User: The target is a STAS/SEC14 domain-containing protein from Nitrospira.

Target sequence: MSYNLKVIPISEFLRSDVTGVVDLKASRELLKGLIEICAKENLDRILIDGREASSSASTVDVWTLANDLGTLGLSRDYRVAVLNRPKDDFDRMAFLELCATNRGYQLRAFRGFEEAFTWLTAGDEVGE

Starting nanobody: EVQLQASGGGFVQPGGSLRLSCAASGSGFSTLAIGWFRQAPGKEREFVSAISSGSSPKSYYADSVKGRFTISRDNSKNTVYLQMNSLRAEDTATYYCAPLKVPPDDDDPDYWGQGTQVTVSS

Predicted starting complex, target first:
């Protein structure tokens, strides 16, 4: 398992840039760490930019990850946007989105930054 | 709420085919994402396949069944189907259908029900 993580707090959300190969164990560690930083910084919006990463997680792994979201500290008022470009990685993240949404979590897969940014910031009811 | 019942299992030779059915009663079937899961004796339950809701549902498959199994749904019959082709001995298991929100390690019989037995043997 090898990946690199760059974390950038921006005023409305936490941005994480991920490179390398990410499996289920790394995904759990990544998300848990980002949630802990969000709690410390009083944030509840996360952007995970995995466009320069690849995933070794299976569809079984992503179903397992969705079941673990609450244990990792994710609450249903968080929004997590995940950016992926390779087709297979995007399809697995879209399955994660389906499983997470069925459990009441706000986790979505995107191909582009603009759509992810719009969704992460649209929950400010005064602005939209 | 919706109640799901799996059926259609049986004995089949390697290379054979079976079609499983997951019939729903109650309300909410058309908005529900459904998964097939299987459990062999002494092993943990594993994900097999899933289908989303909506007018253009998307299908998902475990790597071990991709290309051999096909999931589909018929909202007019409140039923999800799993067409299993090119069956192998390792596909022998009790098959369950459940909403995708069921945790993978939950042993609650109310969520999983009885399932339907598939046995692949020569």
């Amino acid at each position: 398992m090898s990946y690199n993580l760059k974390v950038i707090p921006i005023s409305e959300f936490l941005r994480s840039d991920v490179t390398g190969v990410v499996d289920l164990k790394a995904s759990r560690e990544l998300l848990k760490g980002l949630i802990e930083i969000c709690a410390k910084e009083n944030l509840d919006r996360i952007l995970i930019d995995g466009r320069e990463a690849s995933s070794s997680a299976s569809t079984v792994d992503v179903w397992t990850l969705a079941n673990d979201l609450g244990t990792l500290g994710l609450s249903r008022d968080y929004r997590v946007a995940v950016l992926n470009r390779p087709k297979d990685d995007f399809d697995r993240m879209a399955f994660l989105e389906l499983c997470a949404t069925n459990r009441g979590y706000q986790l979505r897969a995107f191909r582009g930054f603009e759509e992810a940014f719009t969704w992460l910031t649209a929950g400010d009811e005064v602005g939209e | 709420e919706v109640q799901l019942q799996a059926s259609g299992g049986g004995f089949v030779q390697p290379g054979g085919s079976l079609r499983l059915s997951c019939a729903a009663s109650g309300s909410g079937f058309s908005t529900l994402a459904i998964g097939w899961f299987r459990q062999a004796p002494g092993k943990e339950r594993e994900f097999v396949s899933a289908i989303s809701s909506g007018s253009s549902p998307k299908s998902y498959y475990a790597d071990s069944v991709k290309g051999r199994f096909t999931i589909s749904r018929d909202n007019s019959k409140n039923t999800v189907y799993l067409q299993m082709n090119s069956l192998r001995a390792e596909d022998t298991a009790t098959y369950y259908c459940a909403p995708l929100k069921v945790p993978p390690d939950d042993d609650d019989p109310d969520y999983w029900g009885q399932g339907t037995q598939v046995t692949v043997s020569s």

Model: All structures and binding outcomes discussed here are computed predictions, not measurements.

User: Numbering sequentially along each chain, the first trial changes the binder's alanine 33 to valine in CDR1 and proline 104 to leucine in CDR3. What happens?

Model: The pair is strongly disfavored by the calculation. In the starting design, Ala33 grazes the target's Leu98 and Asn102, while Pro104 rests against its Trp63 and Asn67. The variant has no reliable placement, and neither change can be blamed alone.

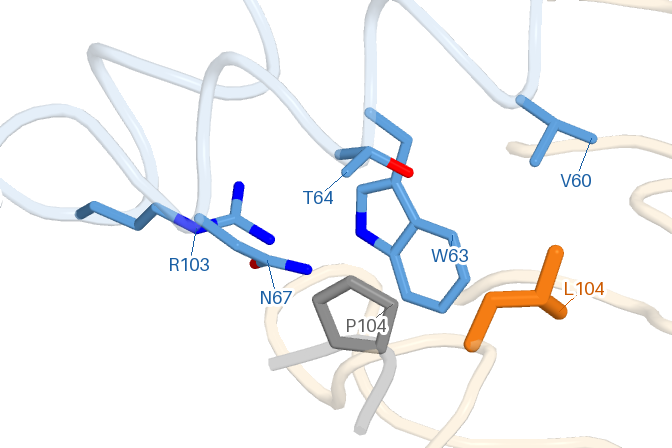
Proline 104 to leucine, with the old side chain gray, the new one orange and target residues, including Trp63 and Asn67, blue. Only one of the repeated predictions is pictured each time, with dashes for its possible hydrogen bonds; some don't hold up in repeat predictions, and the text doesn't count them.

User: What about leucine 100 to arginine with lysine 101 to serine, both in CDR3?

Model: The calculation strongly disfavors this too. Leu100 lies against the target's Leu98 and makes a backbone hydrogen bond to its Arg103, while Lys101 touches target Asn102. The variant's contacts are uncertain, but its arginine might be repelled by target Arg103.

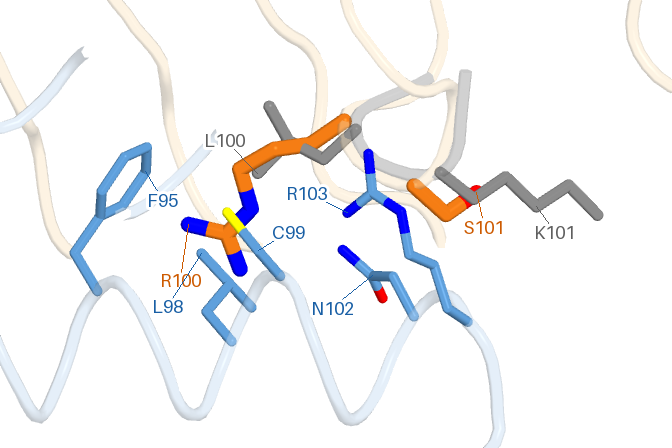
Leucine 100 to arginine and lysine 101 to serine, overlaid on the earlier pose near target Leu98, Asn102 and Arg103.

User: And leucine 100 to valine alone?

Model: It is disfavored. No dependable complex emerges, though the shorter valine may fall short of target Leu98, which leucine reaches.

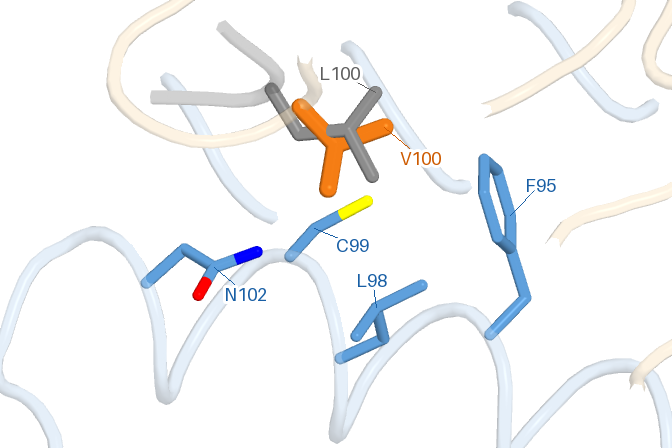
Leucine 100 to valine, near target Phe95, Leu98, Cys99 and Asn102.

User: How does alanine 33 to glycine fare?

Model: The calculation disfavors it and cannot place the binder with confidence. Glycine removes the methyl group that brushes target Leu98 and Asn102, and it may also loosen CDR1.

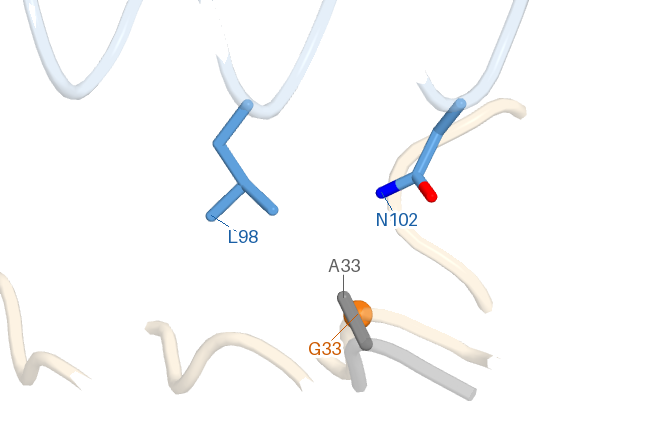
Alanine 33 to glycine, beside target Leu98 and Asn102.

User: What about alanine 33 to proline?

Model: That change is strongly disfavored. Alanine's light touch on target Leu98 and Asn102 gives way to an uncertain arrangement. Proline restricts the backbone and lacks an amide hydrogen, so it may distort this part of the binder.

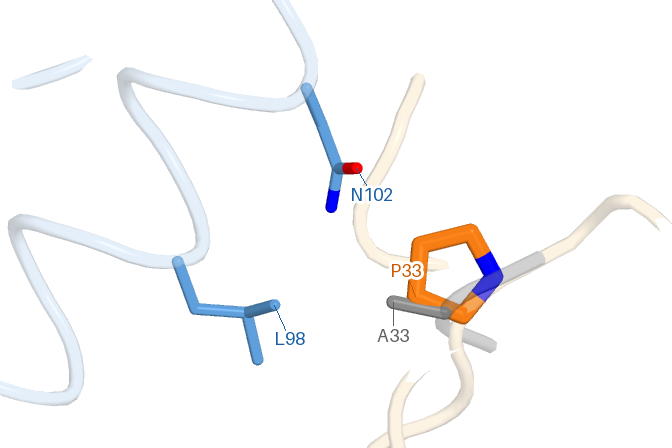
Alanine 33 to proline, with target Leu98 and Asn102.

User: Suppose the changes are alanine 50 to isoleucine, in CDR2, and proline 104 to phenylalanine?

Model: Together they are strongly disfavored, so the starting design remains the baseline. Ala50 sits against target Phe95, and Pro104 against target Trp63 and Asn67. Either larger side chain could crowd the interface, but the variant has no trustworthy pose and the effects cannot be separated.

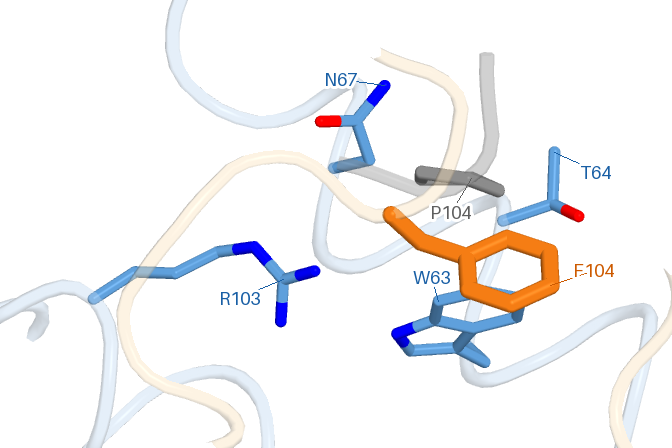
Proline 104 to phenylalanine, overlaid on the earlier pose near target Trp63 and Asn67.

User: What comes of leucine 100 to glutamate with lysine 101 to asparagine?

Model: This pair is favored by the calculation, and both changes enter the baseline. Where leucine leaned on target Leu98, Glu100 forms a salt bridge with the target's Arg103, hydrogen bonds to its Trp63 and Asn102, and lies against its Cys99. The Glu100 backbone also bonds to Trp63. Binder Asn101 nestles against target Asn102 and Arg103 and hydrogen bonds to the backbone of Asn102.

Elsewhere, binder Pro103 loses contact with target Asn67, and binder Trp112 with target Trp63. The new polar network plausibly outweighs those losses, though this trial credits neither change alone.

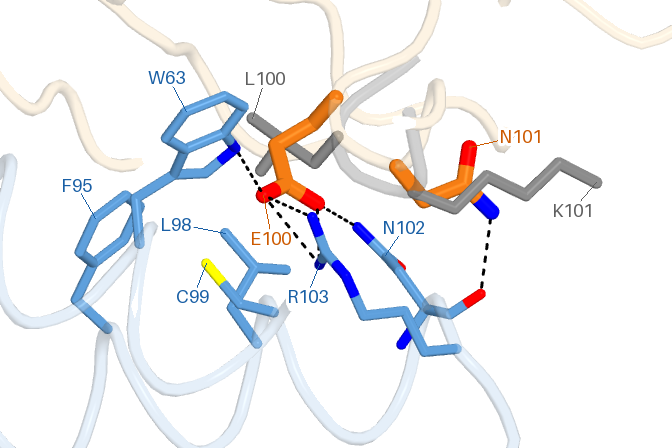
Leucine 100 to glutamate and lysine 101 to asparagine, among target Trp63, Cys99, Asn102 and Arg103.

User: On that baseline, what does proline 104 to arginine do?

Model: It is disfavored. Proline touches both Trp63 and Asn67 of the target, whereas arginine keeps only Trp63. A flexible, charged side chain may suit this spot beside an aromatic ring less well than a compact, nonpolar one.

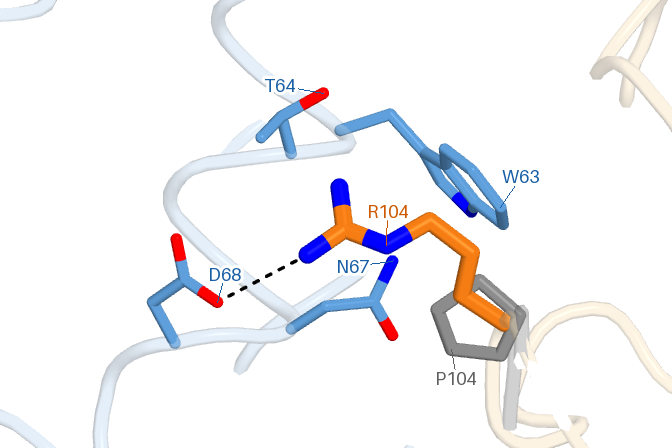
Proline 104 to arginine, near target Trp63, Thr64, Asn67 and Asp68.

User: And alanine 33 to histidine?

Model: The calculation favors it, and His33 joins the baseline. Alanine only skims target Leu98 and Asn102, while histidine settles against both. Its flat, partly polar ring seems to fill the space beside a nonpolar and a polar neighbor, which glycine and proline, tried on the earlier baseline, are unlikely to do.

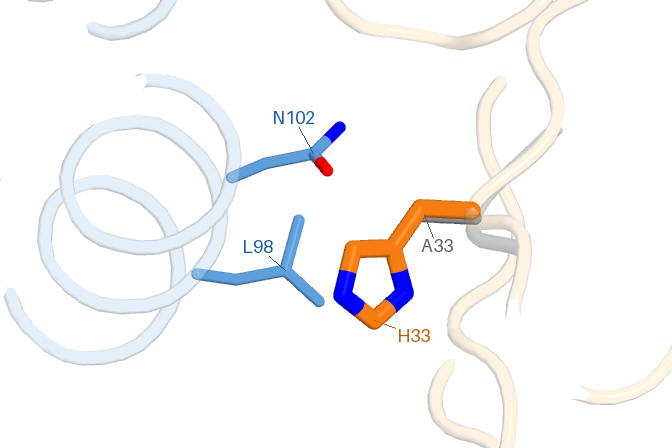
Alanine 33 to histidine, beside target Leu98 and Asn102.

User: Does serine 52 to alanine, in CDR2, make a difference?

Model: The result is about neutral, and the baseline keeps serine. Either residue makes only glancing contact with target Leu98, suggesting that the hydroxyl contributes little.

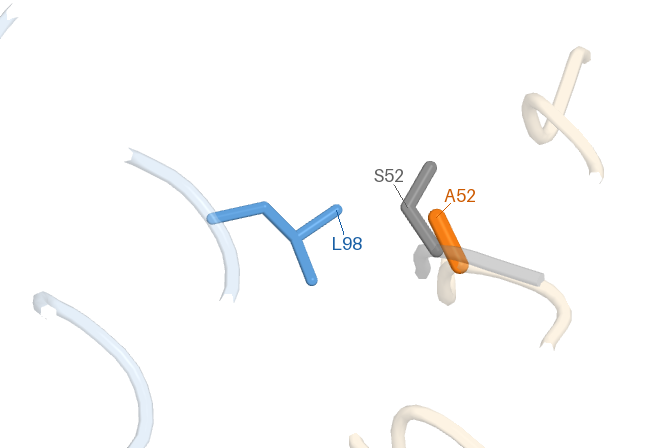
Serine 52 to alanine, near target Leu98.

User: How about glutamate 100 to isoleucine?

Model: Isoleucine is strongly disfavored, with no credible complex predicted. A hydrocarbon side chain cannot reproduce glutamate's salt bridge to target Arg103 or its hydrogen bonds to target Trp63 and Asn102, which probably explains the drop.

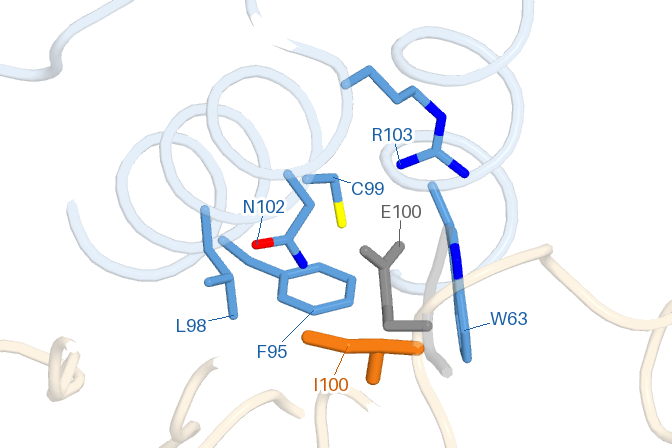
Glutamate 100 to isoleucine, among target Trp63, Cys99, Asn102 and Arg103.

User: What happens with asparagine 101 to histidine?

Model: The calculation strongly disfavors it. Asn101 fits against target Asn102 and Arg103 and bonds to the former's backbone, whereas the variant's position is unresolved. Histidine can form hydrogen bonds too, but its bulkier ring may not offer one at the same distance and angle.

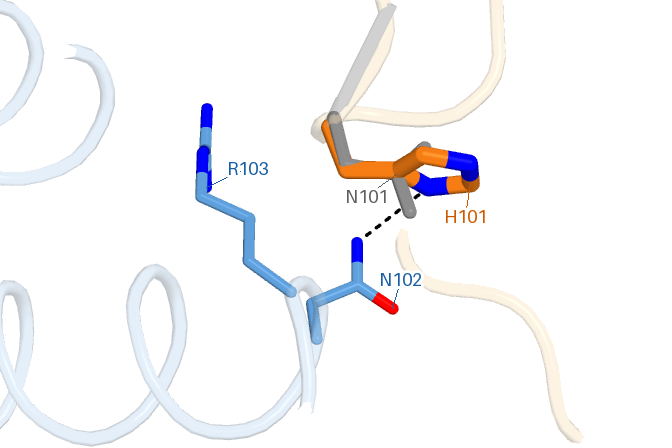
Asparagine 101 to histidine, beside target Asn102 and Arg103.

User: What about glutamate 100 to leucine together with proline 104 to aspartate?

Model: This combination is strongly disfavored and leaves the binding geometry in doubt. Restoring leucine gives up glutamate's polar side-chain bonds, while aspartate puts a charge where proline meets target Trp63. Either could contribute.

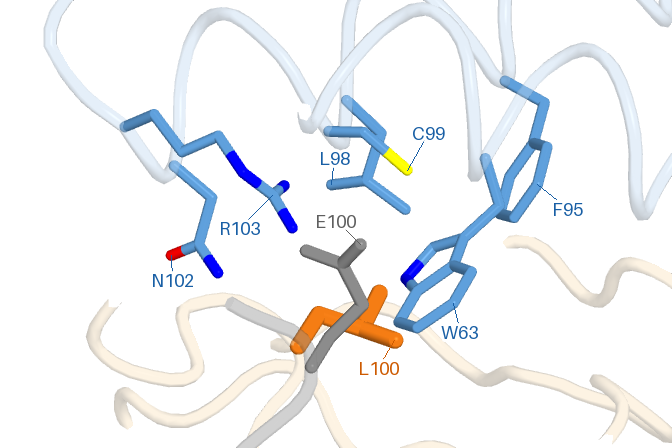
Glutamate 100 to leucine, near target Trp63, Leu98, Asn102 and Arg103.

User: And glutamate 100 to asparagine?

Model: It too is strongly disfavored, and no reliable pose results. Asparagine is polar but shorter and uncharged, so polarity alone appears insufficient. The link to target Arg103 likely needs glutamate's charge, its reach or both.

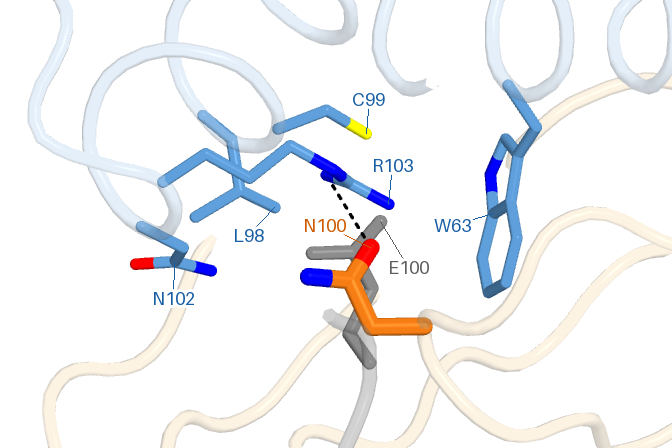
Glutamate 100 to asparagine, with target Trp63, Asn102 and Arg103.

User: How does glutamate 100 to glycine compare?

Model: The calculation strongly disfavors glycine and finds no convincing placement. Nothing remains of the side chain that engages target Trp63, Asn102 and Arg103, and CDR3 may become more flexible as well.

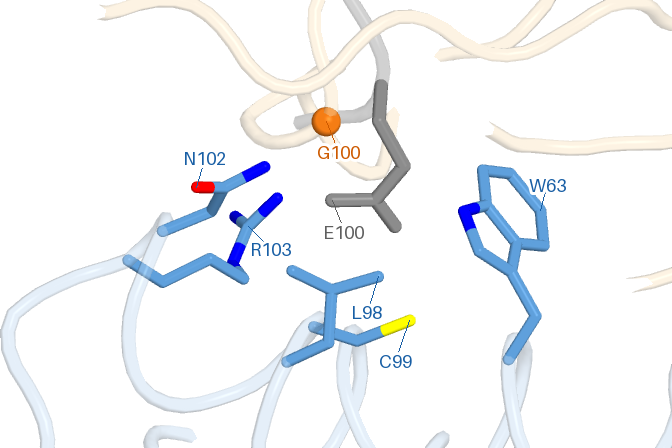
Glutamate 100 to glycine, near target Trp63, Cys99, Asn102 and Arg103.

User: What does proline 104 to isoleucine do?

Model: It is favored, and Ile104 is carried into the baseline. Both residues lie against target Trp63, so the contacts alone do not explain the gain. Isoleucine may cover the ring better or relax the loop's backbone. The disfavored variants with leucine or phenylalanine here each carry another change, so they do not rule out a preference for nonpolar bulk.

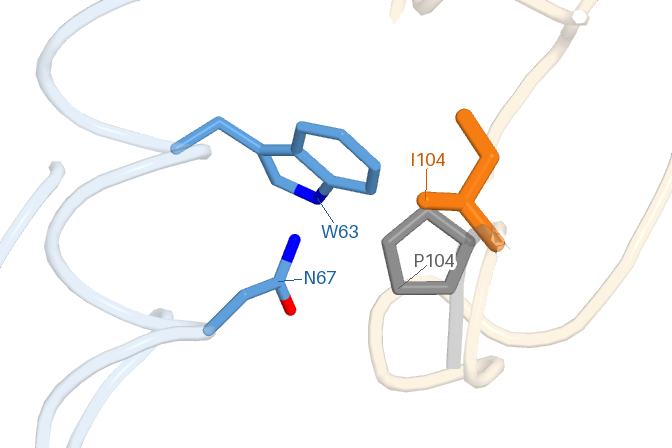
Proline 104 to isoleucine, beside target Trp63 and Asn67.

User: What about glutamate 100 to tyrosine?

Model: Tyrosine is strongly disfavored by the calculation. In this baseline, Glu100 fits against target Trp63 and Cys99 while keeping its hydrogen bonds and salt bridge. The variant cannot be placed reliably, but a large neutral ring would lose the charge pairing and could crowd the site.

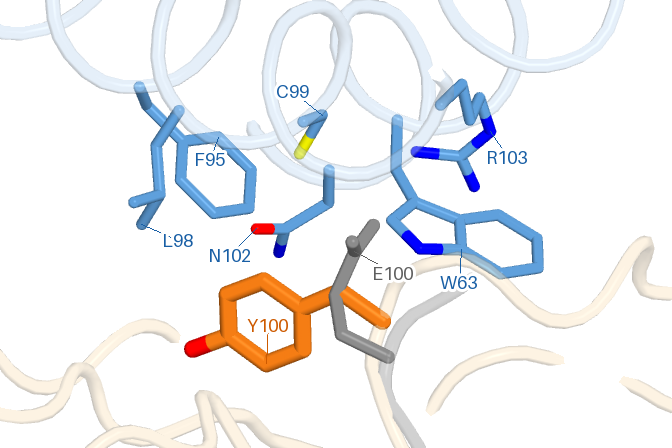
Glutamate 100 to tyrosine, among target Trp63, Cys99, Asn102 and Arg103.

User: And valine 102 to proline, in the binder's CDR3?

Model: The calculation strongly disfavors it. Val102 has no consistent contact with the target, and proline gains one with Trp63. However, binder Glu100 loses its packing against that same tryptophan and its backbone hydrogen bond to target Arg103. Proline probably reshapes the loop, so an added contact comes at the expense of more valuable ones.

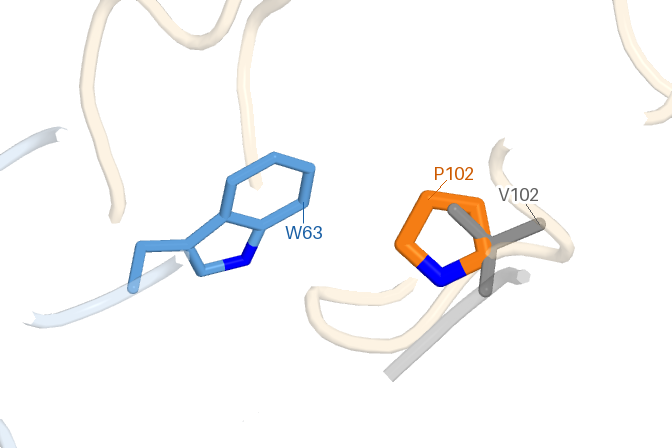
Valine 102 to proline, near target Trp63.

User: Which design is best overall, and what does this target want from a binder?

Model: The best design carries alanine 33 to histidine, leucine 100 to glutamate, lysine 101 to asparagine and proline 104 to isoleucine. It is strongly favored over the start, and its interface is predicted with confidence.

Final sequence: EVQLQASGGGFVQPGGSLRLSCAASGSGFSTLHIGWFRQAPGKEREFVSAISSGSSPKSYYADSVKGRFTISRDNSKNTVYLQMNSLRAEDTATYYCAPENVPIDDDDPDYWGQGTQVTVSS

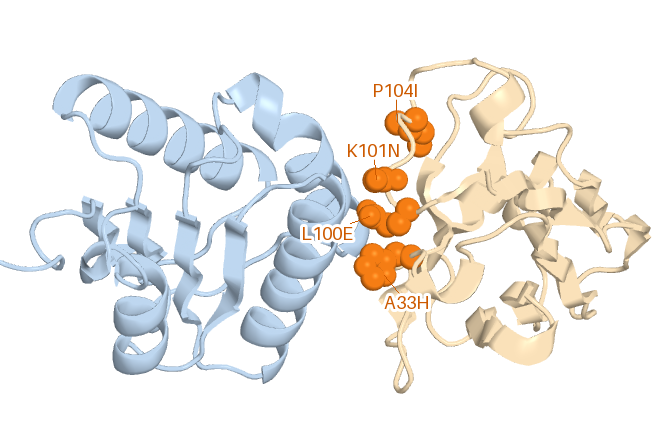
The whole final complex, with the target pale blue, the binder pale orange and the side chains that differ from the start as orange spheres.

The predictions favor a polar center surrounded by nonpolar and aromatic packing on the target's helices. At binder position 100 they favor glutamate, which pairs with target Arg103 and hydrogen bonds to target Trp63 and Asn102. Beside it, they favor asparagine's small amide at 101 for reaching the target backbone. Histidine at 33 supplies a ring against target Leu98 and Asn102, and isoleucine at 104 a nonpolar surface against target Trp63.

The binder's framework also contributes, although no trial changes it. Phe37 and Phe47 meet target Trp63, Tyr60 meets target Phe95, and the backbone of Tyr61 hydrogen bonds to target Thr59.

The predictions argue against replacing Glu100 with an uncharged residue, putting histidine at 101 or arginine at 104, and using glycine or proline at 33. They also disfavor proline at binder position 102, where a residue with no steady contact of its own may still help hold the loop in shape.